The starting design was a 121-residue nanobody (VHH) directed against proline racemase, or possibly one domain of it. All structures here, and every gain, loss or tie in affinity, are computational estimates rather than measurements.

Target sequence: MIYDAENTFLWQKDVASVGTGGIDSDVVYLGKGDAVQPLWLAVTVSAPLSDDATVTVETSEKETMAGKKTLGTFTLAKGERKLAAKLPVGVLGYVRVHVAAASGTLGAAKMNAVLVLDTDL

Starting nanobody sequence: QVQLQESGGGLVQAGGSLRLSCAASRSLNSRVLMNWYRQPPGMQRELVATIVSYGRTLYADSVKGRFTISRDRARNTVYLQMNSLKPEDTGVYYCNAQEILEGPIEFDDYWGQGTQVTVSS

In silico complex, binder last:
């Protein structure tokens, strides 16, 4: 699998007004099936969040994300600034993340959600 | 534990160039984000550039096209080439490494001591 500069879900995204309805990231094409090397999702924020952030990894065979499936859900807890998780298996081609607050809003912060390649395995 | 050592800062005229270096005390694993931050006088520290394990680079809008982050894994060193410097680039520049650990939701977070960059008009 060849990863390019567009393998970024969120970059310096202002999340101040993100509530329980959440936001969708850009859609990233990863190809169907297994990567040769494992990928990690790294989520960081510029300031501690005001609420727990739910980060849901979604996949589809279509760039429109029609027929999307959830691969996994992770929580960046209120007050924390970083989260790392192995990208779940079962990618159908296209992937995005959906980020939502648990009950209120995420607060004044900028969020990065990027893929990190693990070449040590 | 990792120690990060910045070098290459100094006083430079507007329009000039500087190259910052950040040497790590050991090899970092492949699941790492290497970052440069800066702290302008009287302001909060801000993210300038990121390089991830497979060579992908990301930049703040204010420096895009002028700054280049790069990494020499053999030397455990990250560079920031800063061209077309402006007085607003003045600040303390910090090297930061975020090394993802095997385990749920963890980074190790390492900071250098900083190097002063002053851009005179």
């Amino acid at each position: 699998m060849i990863y390019d500069a567009e393998n970024t879900f969120l970059w310096q995204k202002d999340v101040a007004s993100v509530g329980t309805g959440g936001i969708d990231s850009d859609v990233v094409y990863l190809g169907k099936g297994d990567a040769v090397q494992p990928l990690w999702l790294a989520v960081t924020v510029s300031a501690p969040l005001s609420d727990d952030a739910t980060v849901t990894v979604e996949t589809s065979e279509k760039e429109t994300m029609a027929g999307k499936k959830t691969l996994g859900t992770f929580t960046l807890a209120k007050g924390e600034r970083k989260l790392a998780a192995k990208l779940p298996v079962g990618v159908l081609g296209y992937v995005r993340v959906h980020v939502a607050a648990a009950s209120g809003t995420l607060g004044a912060a900028k969020m990065n959600a990027v893929l990190v390649l693990d070449t040590d395995l | 534990q990792v120690q990060l050592q910045e070098s290459g800062g100094g006083l430079v005229q507007a329009g000039g160039s500087l190259r910052l270096s950040c040497a790590a005390s050991r090899s970092l694993n492949s699941r790492v984000l290497m970052n440069w931050y800066r702290q302008p006088p009287g302001m909060q520290r801000e993210l300038v550039a990121t390089i991830v394990s497979y060579g992908r680079t990301l930049y703040a809008d204010s420096v895009k096209g002028r700054f280049t982050i790069s990494r020499d894994r053999a030397r455990n060193t990250v560079y920031l080439q800063m061209n077309s410097l402006k007085p607003e680039d003045t600040g303390v520049y910090y090297c930061n490494a975020q090394e993802i650990l095997e385990g749920p939701i963890e980074f190790d977070d390492y900071w250098g001591q900083g190097t002063q960059v002053t851009v005179s008009s």

Residues are numbered sequentially along each chain, not by an antibody scheme. The nanobody lay across several target strands and their neighbouring loops. In CDR1, Ser30 hydrogen-bonded to the target's Asp118–Asp120 stretch, and Arg31 met target Trp40 and Asp118. In CDR2, Tyr54 rested on target Tyr3 and Leu117, while Leu58 joined Thr50 and framework Leu47 around target Trp11. CDR3 ran along the target strand from Lys82 to Lys86.

Each variant was built on, and compared with, the best design so far, called the reference.

## Tyr54Arg and Glu102Ser

Versus the starting design, the Tyr54Arg/Glu102Ser variant was probably the weaker binder. Besides its packing, Tyr54 had hydrogen-bonded to the backbone of target Leu115. Glu102, in CDR3, had formed a salt bridge with target Lys86, though close to the like charge of target Asp118. The variant could not be placed reliably, and this comparison could not separate the two mutations. Both were dropped.

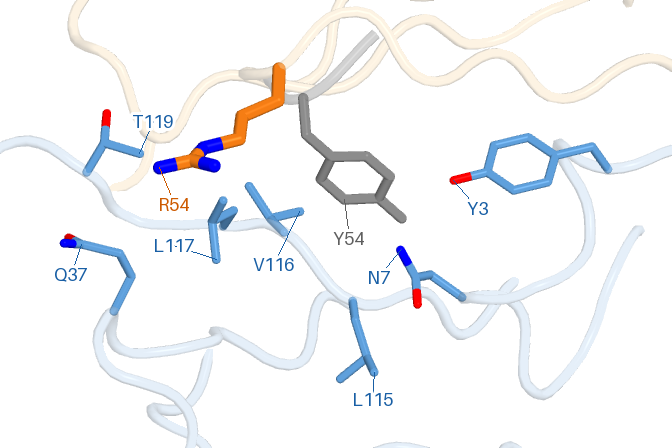
Tyr54Arg near target Tyr3, Leu115 and Leu117, with the old side chain gray, the new one orange and target residues blue. The close-ups each come from a single predicted structure, whose polar contacts are dashed; the text goes by what most predictions agree on, which may be fewer bonds.

## Leu58Ile

The Leu58Ile variant was expected to lose affinity and was not kept. Leu58 had packed against target Trp11, and with isoleucine the binding geometry became uncertain. Isoleucine is just as hydrophobic but branches closer to the backbone, so shape may matter beside this ring.

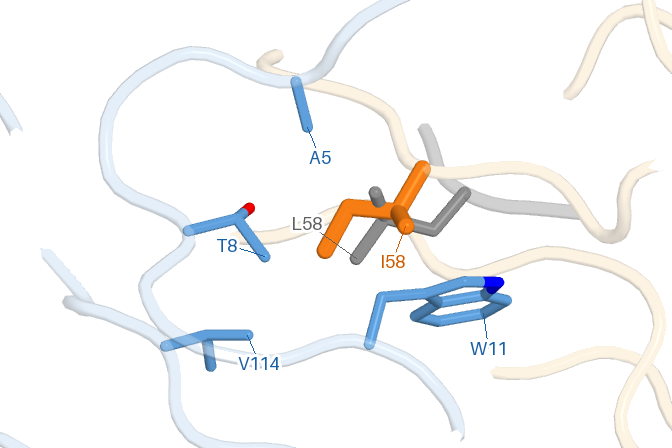
Leu58Ile with target Thr8, Trp11 and Val114.

## Ile105Glu

The Ile105Glu variant's modelled grip on the target was tighter than before, and it became the reference. Ile105, in CDR3, had leaned on target Leu83 and shared a backbone hydrogen bond with target Ala84. Glutamate kept the packing but not the bond, so the contacts did not explain the gain. A polar side chain may simply suit this position.

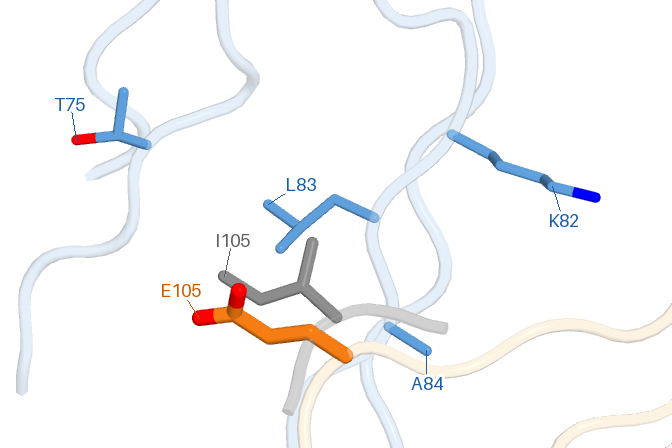
Ile105Glu beside target Lys82, Leu83 and Ala84.

## Ser30Asn and Leu33Ile

Introducing Ser30Asn and Leu33Ile into CDR1 left the predicted affinity about unchanged, and neither was carried forward. Asn30 packed against target Thr119 and Asp120 without serine's hydrogen bonds, while Ile33 touched target Val116 as leucine had. Elsewhere, binder Thr50 gained a hydrogen bond to target Trp11, and binder Tyr54 and Arg56 lost theirs to target Leu115 and Thr8. The changes may have offset one another.

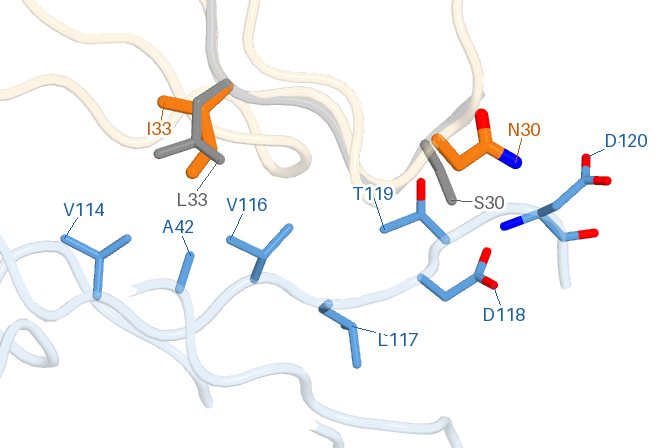
Ser30Asn and Leu33Ile with target Val116, Asp118, Thr119 and Asp120.

## Phe107His

Phe107His amounted to a large predicted setback and was discarded. This CDR3 phenylalanine had covered target Ala42, Thr44 and Lys82–Ala84, and without it no dependable complex emerged. The small side chains on those strands offer a shallow, largely nonpolar surface, which the smaller, more polar histidine ring probably suited poorly.

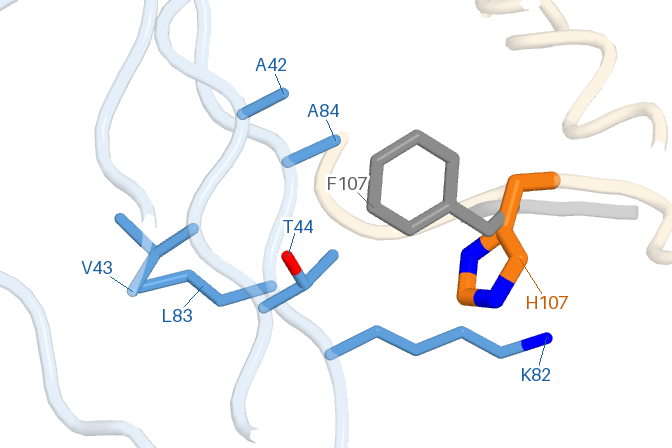
Phe107His, laid onto the earlier design's pose, with target Ala42, Thr44, Lys82, Leu83 and Ala84.

## Tyr54Arg

Versus the reference, the variant with Tyr54Arg alone was probably a far weaker binder, and it was set aside. Tyrosine had lain along target Leu115, Val116 and Leu117, hydrogen-bonding to the Leu115 backbone. Arginine again left the pose unresolved, this time with Glu102 intact. A flexible, charged side chain was apparently a poor substitute for a ring on this hydrophobic strand.

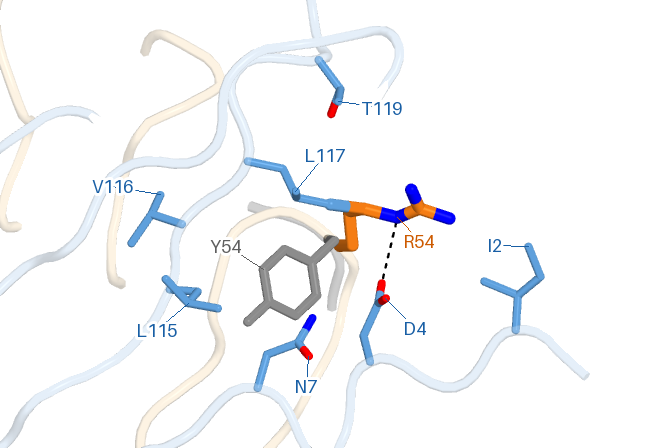
Tyr54Arg with target Asn7, Leu115, Val116 and Leu117.

## Arg31Ile

The Arg31Ile variant was expected to lose much of its affinity and went no further. Arg31 had both packed on target Trp40 and formed a salt bridge with target Asp118. The variant had no trustworthy pose. Isoleucine offers nonpolar surface but lacks the reach and charge to serve both partners, a likely reason for the loss.

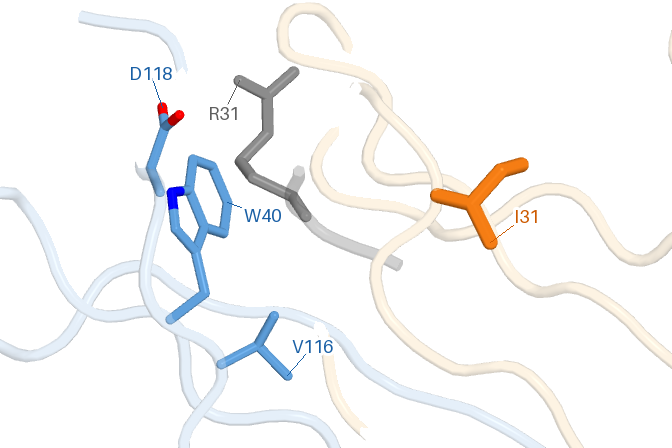
Arg31Ile, laid onto the earlier design's pose, with target Trp40, Val116 and Asp118.

## Leu58Val and Asp109Asn

With Leu58Val and Asp109Asn, the predicted grip was far looser than before, and both were dropped. Leu58 had packed on target Thr8 and Trp11, whereas CDR3's Asp109 only grazed target Lys82 in this reference. The variant's position on the target was uncertain. Valine branches early like isoleucine, so the result fitted a preference for leucine at 58, but removing the charge at 109 may also have contributed.

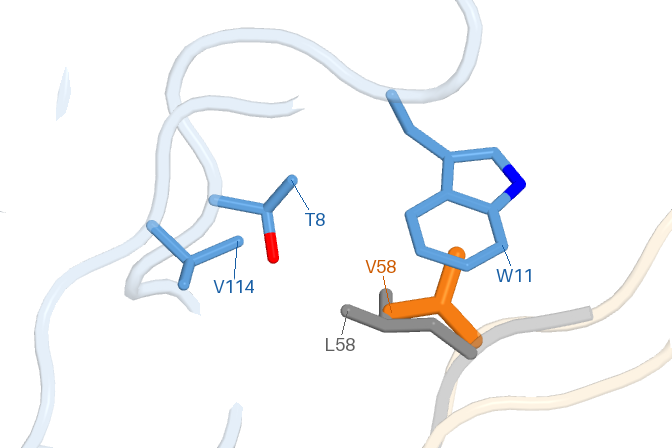
Leu58Val beside target Thr8, Trp11 and Val114.

## Arg31Asn and Val32Trp

Introducing Arg31Asn and Val32Trp sharply decreased the predicted affinity, so the reference stood. No reliable pose was found. Short, neutral asparagine could not reproduce arginine's salt bridge to target Asp118 and would offer target Trp40 less surface. Neighbouring Val32 had only brushed target Val116, and tryptophan added considerable bulk there. Losing arginine could account for the result, although the tryptophan was not tested separately.

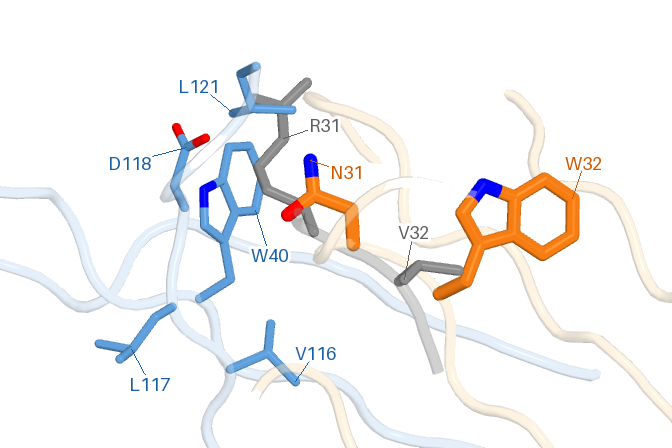
Arg31Asn and Val32Trp with target Trp40, Val116 and Asp118.

## Glu106Ser

Glu106Ser came out as a neutral change in predicted affinity and was not adopted. Glu106, in CDR3, had scarcely reached target Ala84, whereas serine hydrogen-bonded to the backbone of target Lys82 and packed on target Leu83. Binder Arg73 also gained a salt bridge to target Asp120, but binder Ser30 and Arg56 lost hydrogen bonds to target Asp120 and Thr8. The trade appeared roughly even.

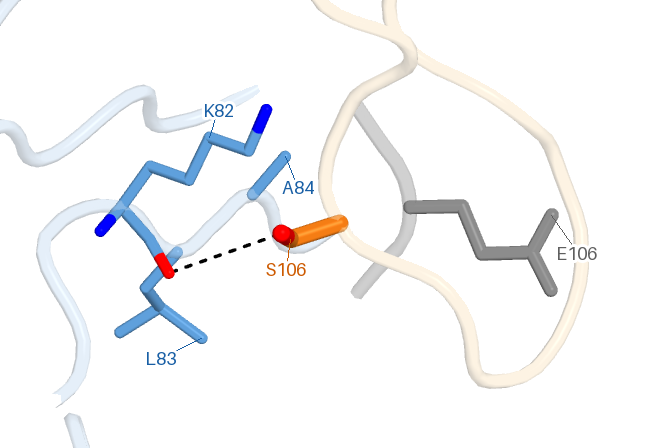
Glu106Ser with target Lys82, Leu83 and Ala84.

## Ser30Arg

Against the reference, the Ser30Arg variant was probably the weaker binder, and serine stayed. Its hydrogen bonds to target Asp118, Thr119 and Asp120 gave way to simple packing on Asp120, with no salt bridge despite the acidic surroundings. The Asn30 variant had also lost those bonds without a net cost, so arginine's bulk or charge may have been the problem.

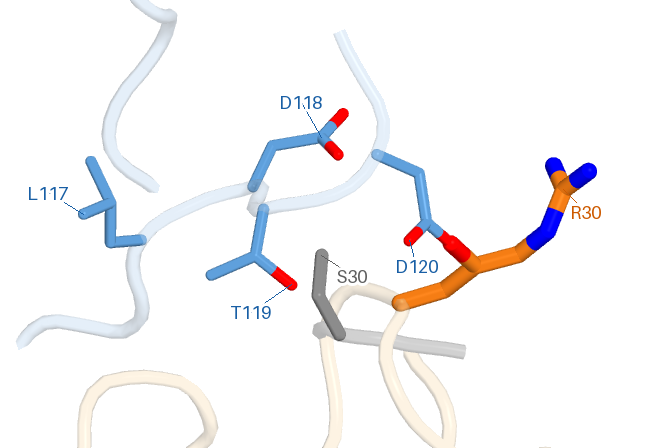
Ser30Arg beside target Asp118, Thr119 and Asp120.

## Leu101Gly

The Leu101Gly variant was expected to gain affinity, and it became the reference, retaining Glu105. Leu101, in CDR3, had only skimmed target Trp40. Glycine made no lasting contact, and binder Ile100 lost its packing on target Val116, so the contacts did not account for the gain. Glycine may have let the loop adopt a more comfortable backbone shape.

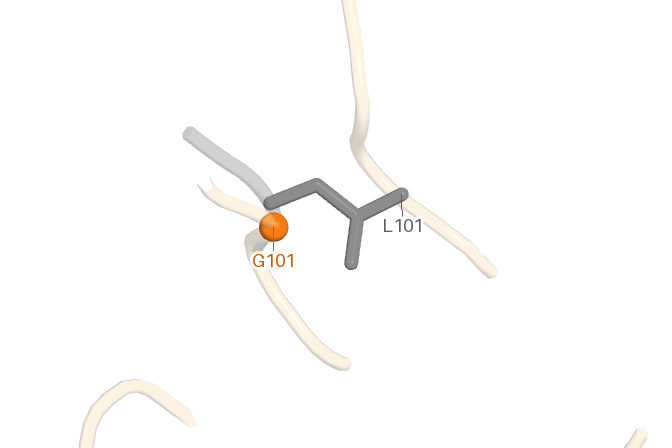
Leu101Gly, with no target residue close enough to be drawn.

## Val52Ile and Gln98Phe

With Val52Ile and Gln98Phe, the modelled grip was far tighter than before, and both entered the reference. Val52, in CDR2, had made no stable contact, but the longer isoleucine reached target Val114 and Val116. Gln98, in CDR3, had just touched target Thr44, while phenylalanine spread over target Ala42, Thr44, Lys82 and Ala84.

Nearby, binder Leu33 gained packing on target Ala42, binder Ile100 regained target Val116, and binder Asn96 hydrogen-bonded to target Lys82. Binder Ser30 lost its bonds to target Thr119 and Asp120. Fuller nonpolar coverage of the strands probably outweighed that loss, though neither mutation could be credited alone.

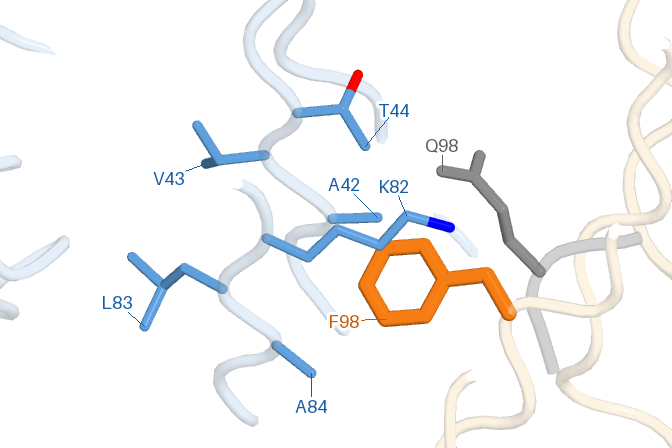
Gln98Phe with target Ala42, Thr44, Lys82 and Ala84.

## Ser53Ala

Introducing Ser53Ala into CDR2 left the computed affinity essentially unchanged, and serine was retained. Its hydrogen bond to the backbone of target Leu117 disappeared, and alanine made only glancing contact with target Thr119. The bond seemed to add little, perhaps because water could satisfy the same groups.

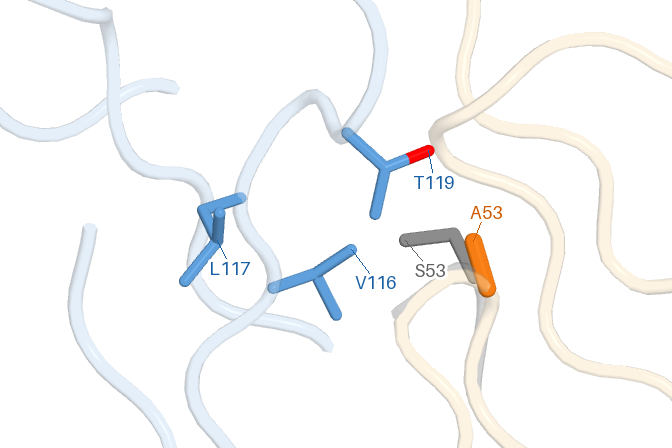
Ser53Ala near target Val116, Leu117 and Thr119.

## Glu102Asp

Glu102Asp was, by prediction, a neutral change and was not kept. In this reference, Glu102 no longer had its original salt bridge to target Lys86, and neither acid contacted the target consistently. Shortening the side chain therefore had little to disturb.

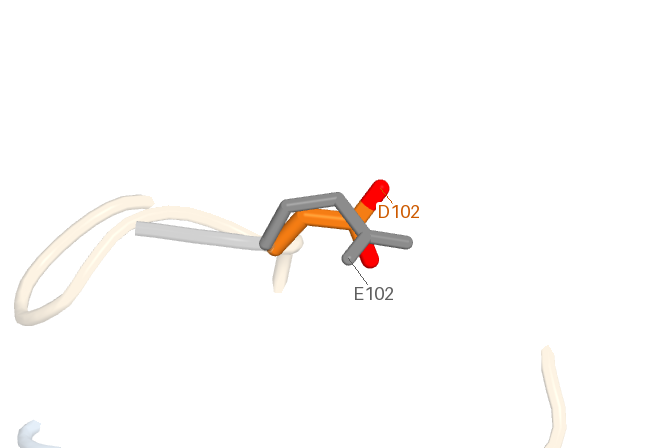
Glu102Asp, with no target residue near enough to be shown.

## Leu33Ala

Versus the reference, the Leu33Ala variant was probably a much weaker binder, and it was discarded. Leucine had spanned target Ala42 and Val116, while alanine held on to neither. Binder Phe98 also lost target Ala42, and new contacts from binder Ser30 and Ser53 to target Thr119 and Leu117 did not compensate. Since isoleucine had been tolerated alongside Ser30Asn, this position seemed to need hydrophobic bulk.

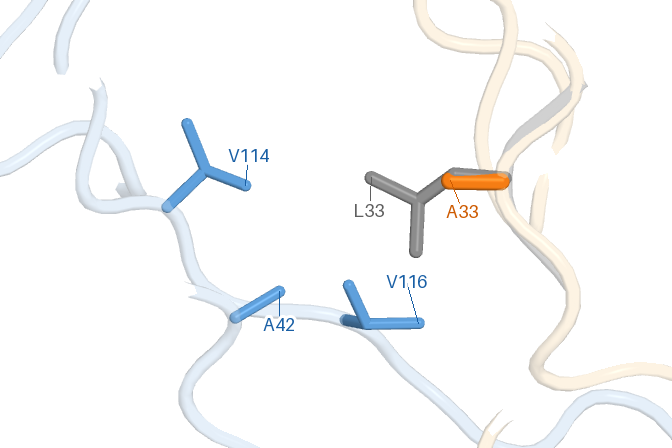
Leu33Ala with target Ala42, Val114 and Val116.

## Glu105Thr

The Glu105Thr variant was expected to roughly match the reference in affinity, and glutamate stayed. Glu105 had by then come to pack on target Phe74. Threonine only brushed target Ala84, while binder Ser30 gained packing on target Asp118. Neither the charge nor the Phe74 contact appeared essential, consistent with a position that accepts different polar residues.

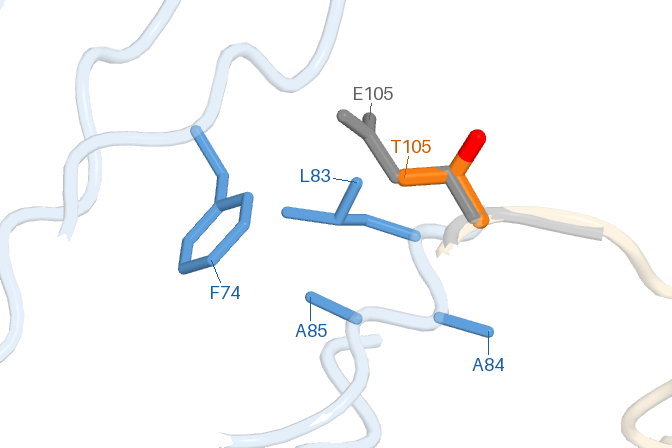
Glu105Thr with target Phe74, Leu83 and Ala84.

## The final design

The best design carried Val52Ile, Gln98Phe, Leu101Gly and Ile105Glu. It was predicted to bind far better than the starting nanobody, with a confidently modelled interface.

Final nanobody sequence: QVQLQESGGGLVQAGGSLRLSCAASRSLNSRVLMNWYRQPPGMQRELVATIISYGRTLYADSVKGRFTISRDRARNTVYLQMNSLKPEDTGVYYCNAFEIGEGPEEFDDYWGQGTQVTVSS

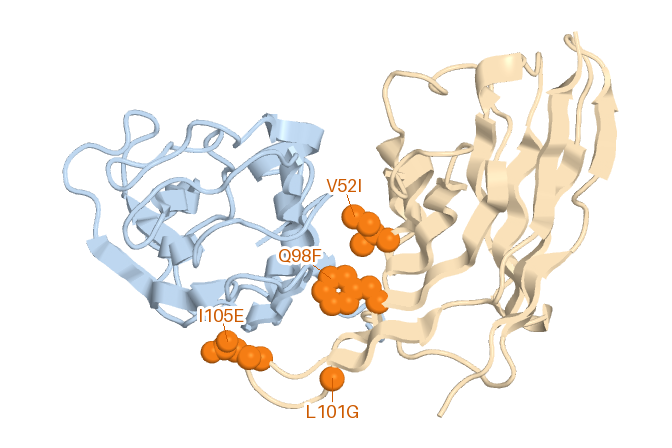
The whole final complex, with the target pale blue, the binder pale orange and the side chains that differ from the start as orange spheres.

## What this target wants from a binder

The predictions favored substantial nonpolar side chains across the target's strands. Binder Phe98 and Phe107 covered the patch around target Lys82 and Ala84, while binder Leu33, Ile52 and Ile100 gathered around target Val116. Flanking these, the models preferred arginine at binder position 31 for target Trp40 and Asp118, tyrosine at 54 against target Leu117, and leucine at 58 against target Trp11.

At less engaged binder positions, they favored glycine over leucine at 101 and glutamate over isoleucine at 105, where threonine did about as well. The substitutions tried singly at 53, 102 and 106 made little predicted difference.

The computed results argued against shrinking Leu33, replacing Arg31, putting histidine at 107 or an early-branching residue at 58, and placing arginine at 30 or 54. Overall, they favored well-fitted packing and the Arg31 salt bridge, while several individual hydrogen bonds appeared dispensable.